# Tuning a minibinder against nucleoid-associated protein KDA58_15590

Our target is the nucleoid-associated protein KDA58_15590, from a Planctomycetaceae bacterium.

Target sequence: MFQGLAQMAKLLSNPQEIQNQAQQMKSRLADMRLPGDAAEGRVQVEASGDHRILSISIDEQLLQEGPEIVQGHVLSACNAALERARSAAAQELSQLTSGLGLPGLDKFLG

Starting binder: SIEEKIKRLYDLAIDAFRGDEEAVEEAIELLEEIAEDVKDDPEASKALKDMIENIKKYAQKNPETAGIYFHIIIVAMLQ

Modelled complex:
């Protein structure tokens, strides 16, 4: 553990490439559309990679089941979409660091 | 433990990368704790302190950049 730190400190002392990549990634994260659904597709939610719920779609007949049931399904769909968005952002981060010639983290963190 | 701190830092790196400015501040504090925890390895401690200085200079206003820096530091620590 810690054997790569001195070499990486030198890499990080030149920030221009990392700042360029971060700006491109900010746009890609904002443009991501990650789905979540509940009630067998009758609630559909989309999230972006940058922490936003972008749309919620509810089947009209589901509304007749009452507000507590609808709220539970919307909550479930939102949480599913946000989790997929976080996973997509984590994968983008891992791919970015691999493109810089750095090994990935997934095998070490489980 | 230092492993728990590294796992927390991984989560903070993702949050910063997604634009969370508060995650940047917490991650910097956590890195400072890790640098103190490993003071018996002067090369590692110095490298961490140098990287923290770079983050403060170049990335504190840009959480996406800071998230990339945190991720790179985690990769380097686990080698």
């Amino acid at each position: 553990m810690f054997q790569g730190l001195a070499q990486m400190a030198k890499l990080l002392s030149n920030p221009q490439e990392i700042q360029n990549q971060a700006q491109q990634m900010k746009s890609r994260l904002a443009d991501m559309r990650l789905p979540g659904d509940a009630a067998e597709g009758r609630v559909q939610v989309e999230a972006s990679g940058d922490h936003r719920i972008l749309s919620i779609s509810i089947d009209e007949q589901l509304l007749q089941e009452g507000p507590e049931i609808v709220q539970g399904h919307v909550l479930s769909a939102c949480n599913a979409a946000l989790e997929r968005a976080r996973s997509a952002a984590a994968q983008e981060l891992s791919q970015l660091t691999s493109g810089l010639g750095l090994p990935g983290l997934d095998k070490f963190l489980g | 433990s230092i492993e728990e701190k590294i796992k927390r830092l991984y989560d903070l790196a993702i949050d910063a990368f997604r634009g969370d400015e508060e995650a940047v501040e917490e991650a910097i504090e956590l890195l400072e704790e890790i640098a103190e925890d490993v003071k018996d390895d002067p090369e590692a401690s110095k490298a961490l302190k140098d990287m923290i200085e770079n983050i403060k200079k170049y990335a504190q206003k840009n959480p996406e950049t800071a998230g990339i820096y945190f991720h790179i530091i985690i990769v380097a620590m686990l080698q």

Every structure and outcome here is a model's prediction, and none has been checked by experiment.

## Round 1: A76M

Let's start on the binder's fourth helix, where A76 rests against the target's L5 and M8, and try methionine. In the A76M variant, the predicted bond with the target is about as strong as in the parent sequence, our best design so far, so we keep the parent.

Methionine trades target L5 for G4, while binder H71 loses a hydrogen bond to target T97. The extra length seems only to rearrange contacts.

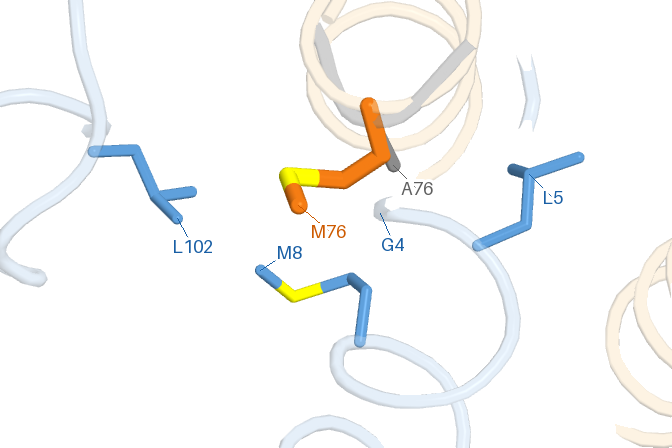
A76M near target G4, L5 and M8, with the old side chain in gray, the new one in orange and target residues in blue. Throughout, dashed lines are the polar contacts of just the one model drawn; a bond that most other predictions lack is treated as absent in the text.

## Round 2: K7M and I14M

On the binder's first helix, K7 grazes target L109, and I14 lies against target R86 and A90. Both become methionine. For this variant, we'd expect weaker binding than the parent's, so we leave it behind.

M7 finds target F108, and M14 shifts to target A89 and L93. Binder F17, though, loses target E92 and L93. Perhaps M14 intrudes on its neighbor's space, but we can't separate the two mutations.

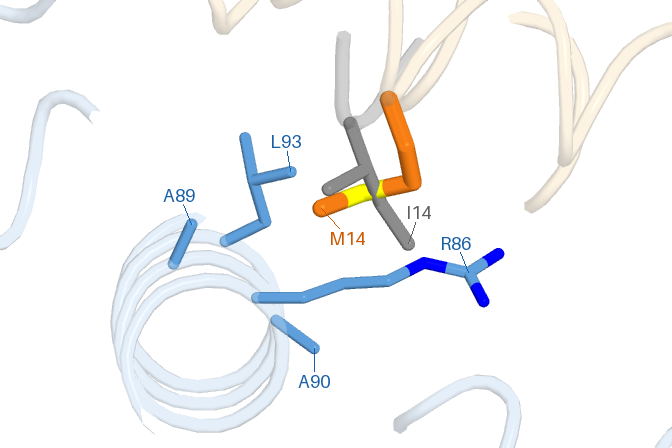
I14M with target R86, A89, A90 and L93.

## Round 3: E43I

E43, on the binder's third helix, only brushes target A6. In this model, E43I appears to leave the binder no better or worse at binding, and the parent stays.

The isoleucine makes no lasting contact with the target. A greasy side chain presumably gains little with nothing to bury itself against.

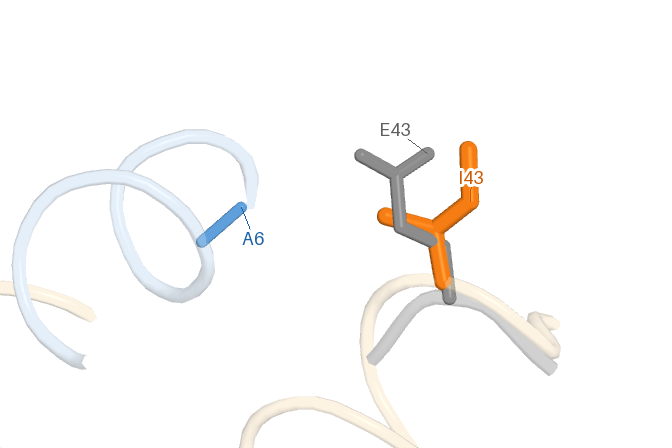
E43I beside target A6.

## Round 4: Y69M and A76G

Back on helix four, binder Y69 touches target L12 and I18 and hydrogen-bonds to the L12 backbone, while A76 meets target L5 and M8. With Y69M and A76G together, the predicted bond is far stronger than in the parent. This becomes our new parent sequence.

M69 gives up the hydrogen bond but adds target P15 to its contacts. G76 forms a backbone-to-backbone hydrogen bond with target G4, and binder I72 picks up target L11. Flexible methionine may suit this nonpolar patch, and glycine may let the backbones approach, but the credit belongs to the pair.

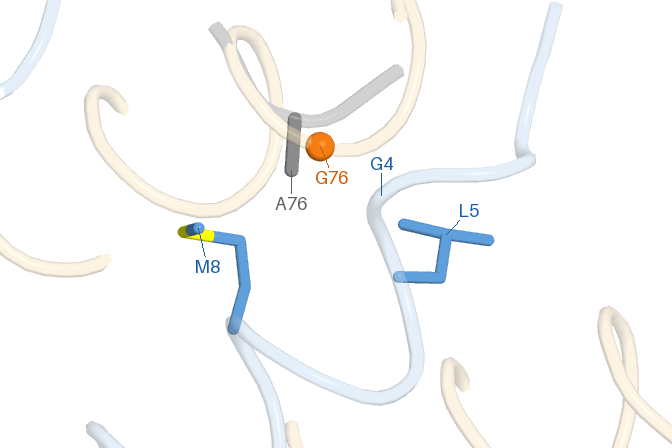
A76G with target G4, L5 and M8.

## Round 5: E64D

Binder E64, early in helix four, leans on target A22 and K26. For E64D, which keeps the charge and removes one carbon, we'd expect far weaker binding than the parent's. We keep the glutamate.

Aspartate touches A22 but no longer K26, and binder M69 loses target P15. Reach probably matters here, although such modest contact changes don't fully explain so large a drop.

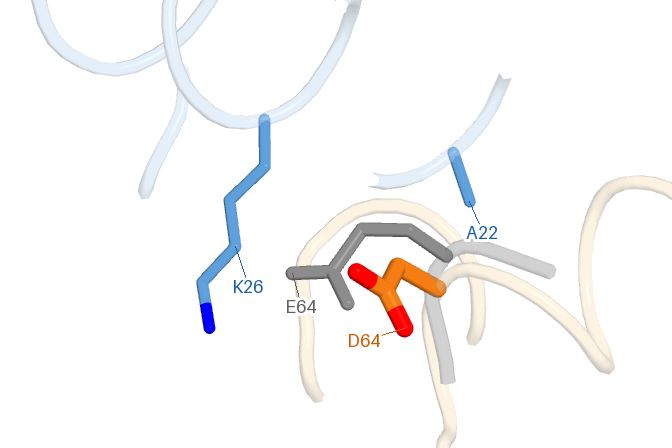
E64D with target A22 and K26.

## Round 6: M69Y and I74Y

Now two helix-four residues become tyrosine: M69, which covers target L12, P15 and I18, and I74, which touches target L105. In this model, the pair appears to leave the binder worse at binding, so neither is kept.

Y69 misses P15, Y74 finds no stable partner, and binder Y10 loses target L105 and L109. The bulky ring at 74 may disturb that leucine patch, so we can't simply blame restoring Y69.

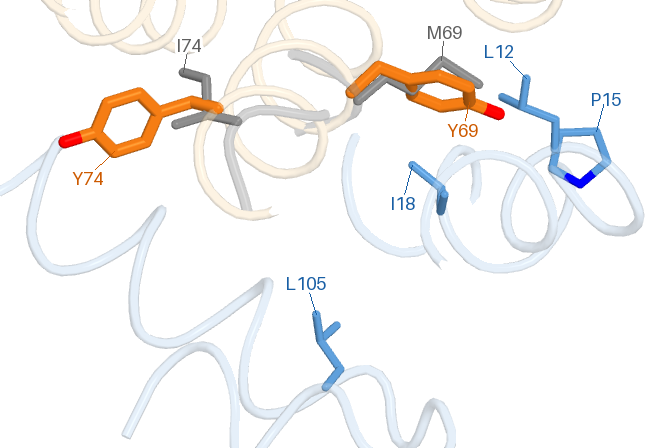
M69Y and I74Y with target L12, P15, I18 and L105.

## Round 7: I14N and A44Y

Binder I14 sits against target R86 and A90, and A44, on helix three, lightly touches target F2 and L5. In the I14N and A44Y variant, the predicted bond is far weaker than in the parent, and we discard it.

The model can't place this binder reliably, so we have no contacts to read. Asparagine may spoil a nonpolar contact, or tyrosine may need more room than alanine leaves.

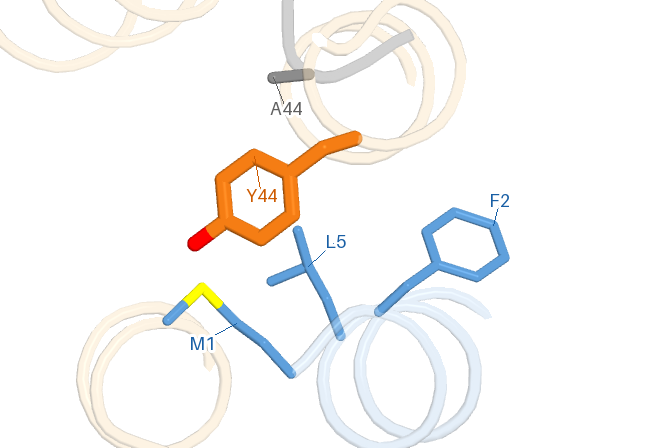
A44Y near target M1, F2 and L5.

## Round 8: M51Q

From helix three, binder M51 spans target L5, M8, A9 and L12. For M51Q, we'd expect weaker binding than the parent's, so methionine stays.

Glutamine holds A9 and L12 but lets go of L5 and M8. Notice that the two side chains are similar in length. The likely trouble is a polar amide facing an oily stretch of helix.

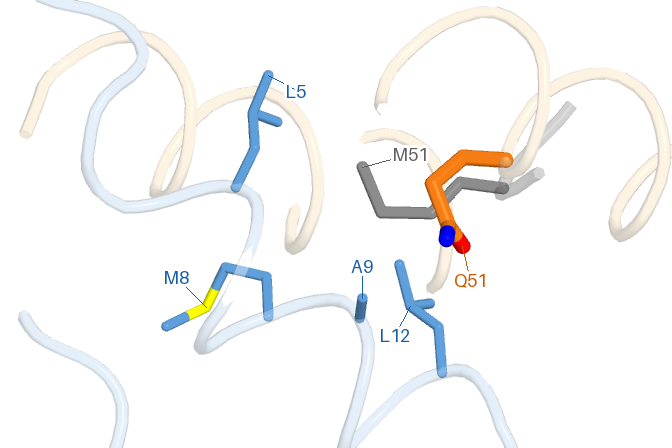
M51Q with target L5, M8, A9 and L12.

## Round 9: A13L and I72P

Binder A13, on helix one, just skims target L93, while I72, on helix four, nestles among target M8, L11, L12, I18 and L102. In this model, A13L with I72P appears to leave the binder far worse at binding. The parent stands.

No trustworthy arrangement of the complex emerges. Proline is a natural suspect, since it lacks the backbone hydrogen a helix needs, but the larger leucine could also crowd things.

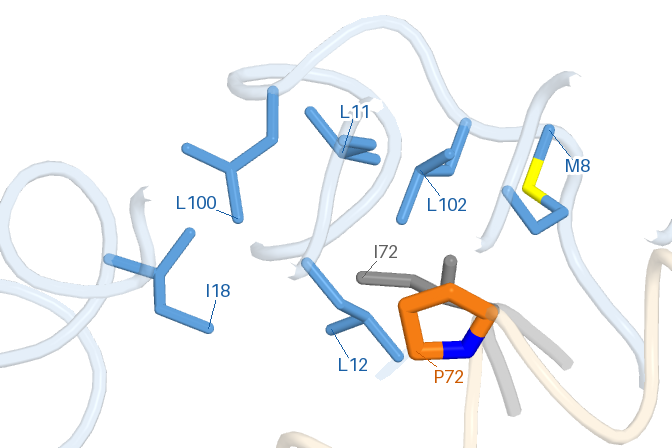
I72P among target M8, L11, L12, I18 and L102.

## Round 10: D11Q and R18L

On helix one, binder D11 makes a salt bridge and a backbone hydrogen bond with target R86. Binder R18 hydrogen-bonds to the target's G49 backbone and touches its H51, R86 and A89, putting two positive charges close together. With D11Q and R18L, the predicted bond is about as strong as in the parent, which we retain.

Q11 replaces the salt bridge with a hydrogen bond. L18 keeps the packing and removes the like charge, but loses the bond to G49. Gains and losses may simply cancel.

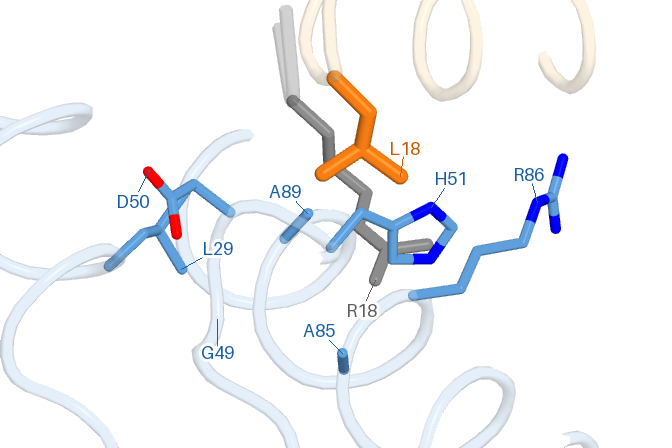
R18L with target G49, H51, R86 and A89.

## Round 11: D11M and T65V

Here we change binder D11, the partner of target R86, along with T65, which meets target Q19 from helix four. For D11M with T65V, we'd expect weaker binding than the parent's, so both are dropped.

M11 lies against R86 without the salt bridge. V65 adds target A22, but binder E64 loses that residue, and binder Y58 loses its backbone hydrogen bond with Q19. The new nonpolar contacts apparently don't repay the polar ones lost.

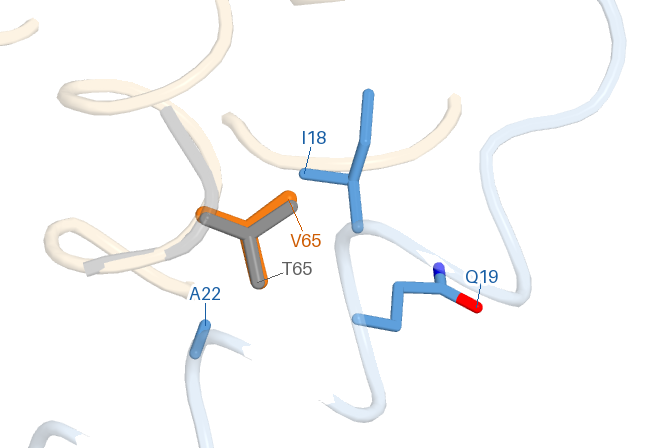
T65V with target I18, Q19 and A22.

## Round 12: E64K and I72E

Binder E64 touches target A22 and K26, and I72 fills the nonpolar cluster around target M8, L12 and L102. In this model, E64K with I72E appears to leave the binder far worse at binding. We stay with the parent.

K64 sits by target K26 and L29, lysine against lysine. E72 keeps only M8 of the old cluster and adds target T97. Either the like charges or an acid in oily surroundings could be costly.

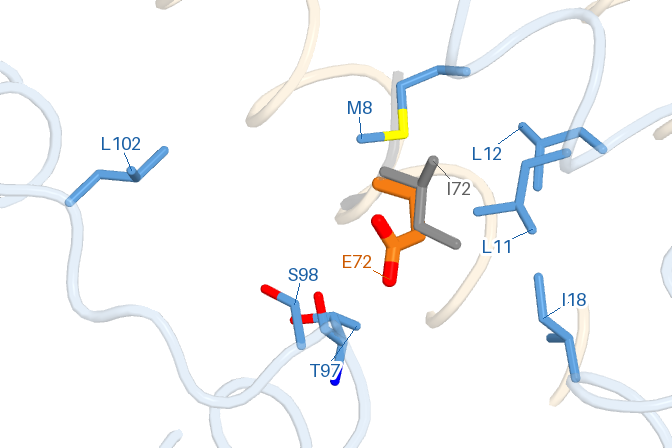
I72E with target M8, L11, L12, I18, T97 and L102.

## Round 13: G76I

Binder G76 shares a backbone hydrogen bond with target G4. In the G76I variant, the predicted bond with the target is far weaker than in the parent, so glycine remains.

Isoleucine touches target G4, M8 and L102, but the hydrogen bond disappears and binder I2 loses target F2. Methionine matched alanine here earlier, though neither made that bond. Isoleucine, branching right beside the backbone, plausibly holds the chains apart.

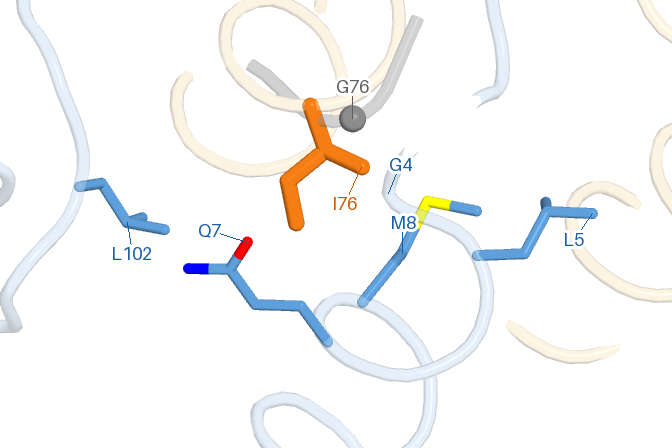
G76I with target G4, L5, M8 and L102.

## Round 14: D11N

What about changing binder D11 alone, given its salt bridge to target R86? For D11N, we'd expect binding on par with the parent's, and we carry on with aspartate.

Asparagine keeps the backbone hydrogen bond and makes another hydrogen bond to R86 in place of the salt bridge. So a polar partner seems sufficient here, even without a charge.

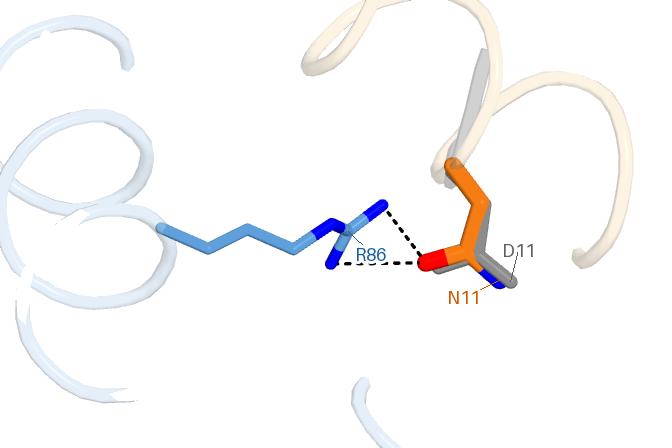
D11N beside target R86.

## Round 15: I72S

We return to binder I72, surrounded by target M8, L11, L12, I18 and L102. In this model, I72S appears to leave the binder worse at binding, so isoleucine stays.

Serine reaches only L12. This time the position changes on its own, and the result suggests that the pocket needs nonpolar bulk, which a small hydroxyl side chain can't supply.

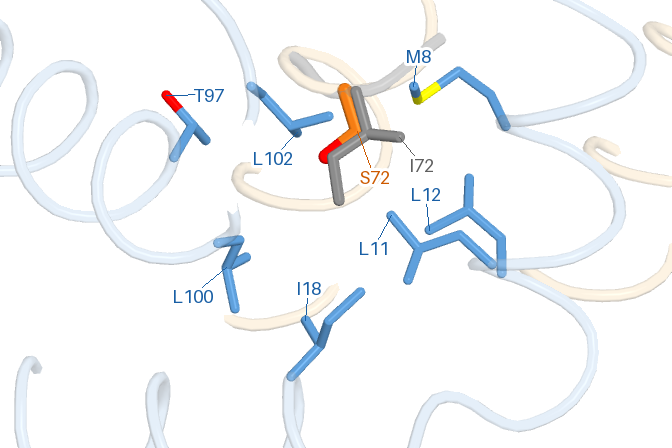
I72S among target M8, L11, L12, I18 and L102.

## Round 16: R18Q

Binder R18 hydrogen-bonds to the target's G49 backbone and touches its H51, A89 and like-charged R86. In the R18Q variant, the predicted bond with the target is stronger than in the parent, and we carry this mutation forward.

Glutamine preserves the G49 hydrogen bond and the H51 and A89 contacts, while the charge beside R86 is gone. Leucine, tried alongside D11Q, also removed the charge but sacrificed the hydrogen bond. The advantage probably lies in relieving repulsion while keeping that bond.

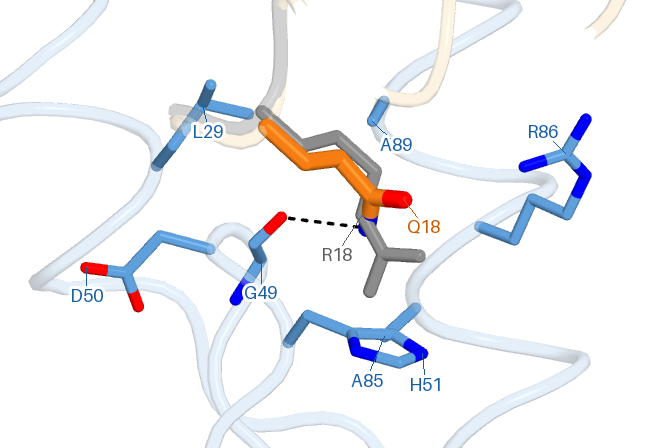
R18Q with target G49, H51, R86 and A89.

## Round 17: A47F and G67V

Binder A47, on helix three, touches target L5, and G67, on helix four, scarcely reaches target L93. For A47F with G67V, we'd expect far weaker binding than the parent's. Neither is adopted.

Neither larger residue gains a partner. Meanwhile, binder Y58 loses its hydrogen bond with target Q19, E64 loses target K26, and I68 loses target L93. The added bulk may shift how the helices sit.

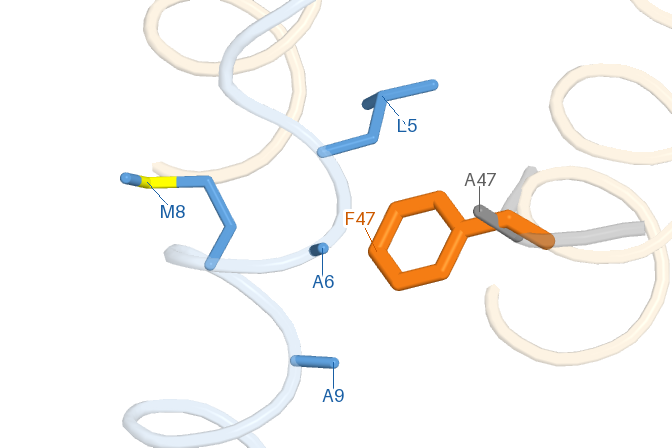
A47F near target L5, A6, M8 and A9.

## Round 18: D11Y and T65H

Now rings replace binder D11, salt-bridged to target R86, and T65, resting on target Q19. In this model, D11Y with T65H appears to leave the binder worse at binding, so the parent holds.

Y11 keeps only the backbone hydrogen bond. H65 spreads across target I18, Q19 and A22, but binder M69 loses target P15 and I18, and binder Y58 loses its bond with Q19. Histidine may displace its neighbors, though the missing salt bridge could contribute.

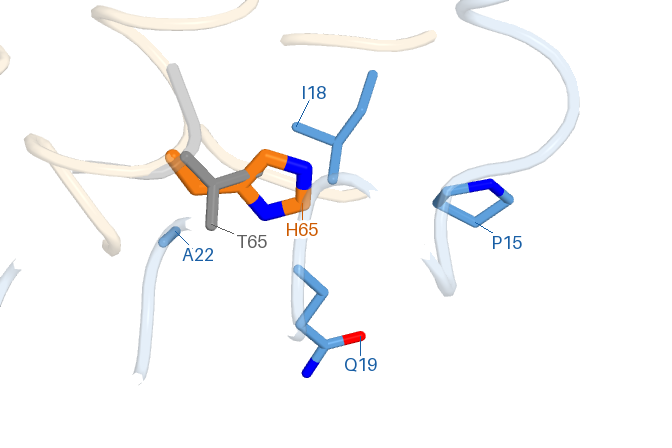
T65H with target P15, I18, Q19 and A22.

## What this target wants

Our best design carries Y69M, A76G and R18Q. It is predicted to bind far more strongly than the starting binder, with a confidently modelled interface.

Final binder: SIEEKIKRLYDLAIDAFQGDEEAVEEAIELLEEIAEDVKDDPEASKALKDMIENIKKYAQKNPETAGIMFHIIIVGMLQ

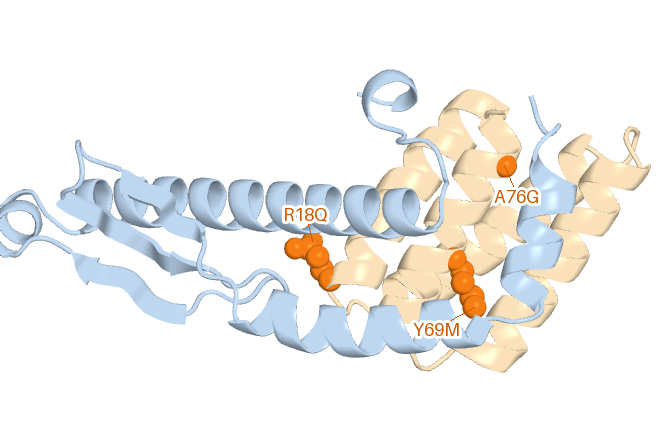
The final complex, with the target in pale blue, the binder in pale orange and side chains that differ from the start as orange spheres.

The predictions favor a nonpolar center, with binder M51 and I72 covering the target's M8 and L12, and M69 extending to target P15. Binder F17, I68 and H71 gather around target L93, while Y10, I74 and V75 meet target L105, although we never changed these one at a time. At binder position 76, they favor glycine, whose backbone bonds to target G4, just as neighboring M77 bonds to target F2.

Around that center, they favor glutamate's reach at binder position 64, a polar partner for target R86 at 11, and a neutral hydrogen-bond donor at 18. They argue against polar residues at 51 or 72, isoleucine at 76, and a positive charge beside target R86. Extra bulk at 44, 47, 65, 67 or 74 also looks risky, though that evidence comes only from paired mutations.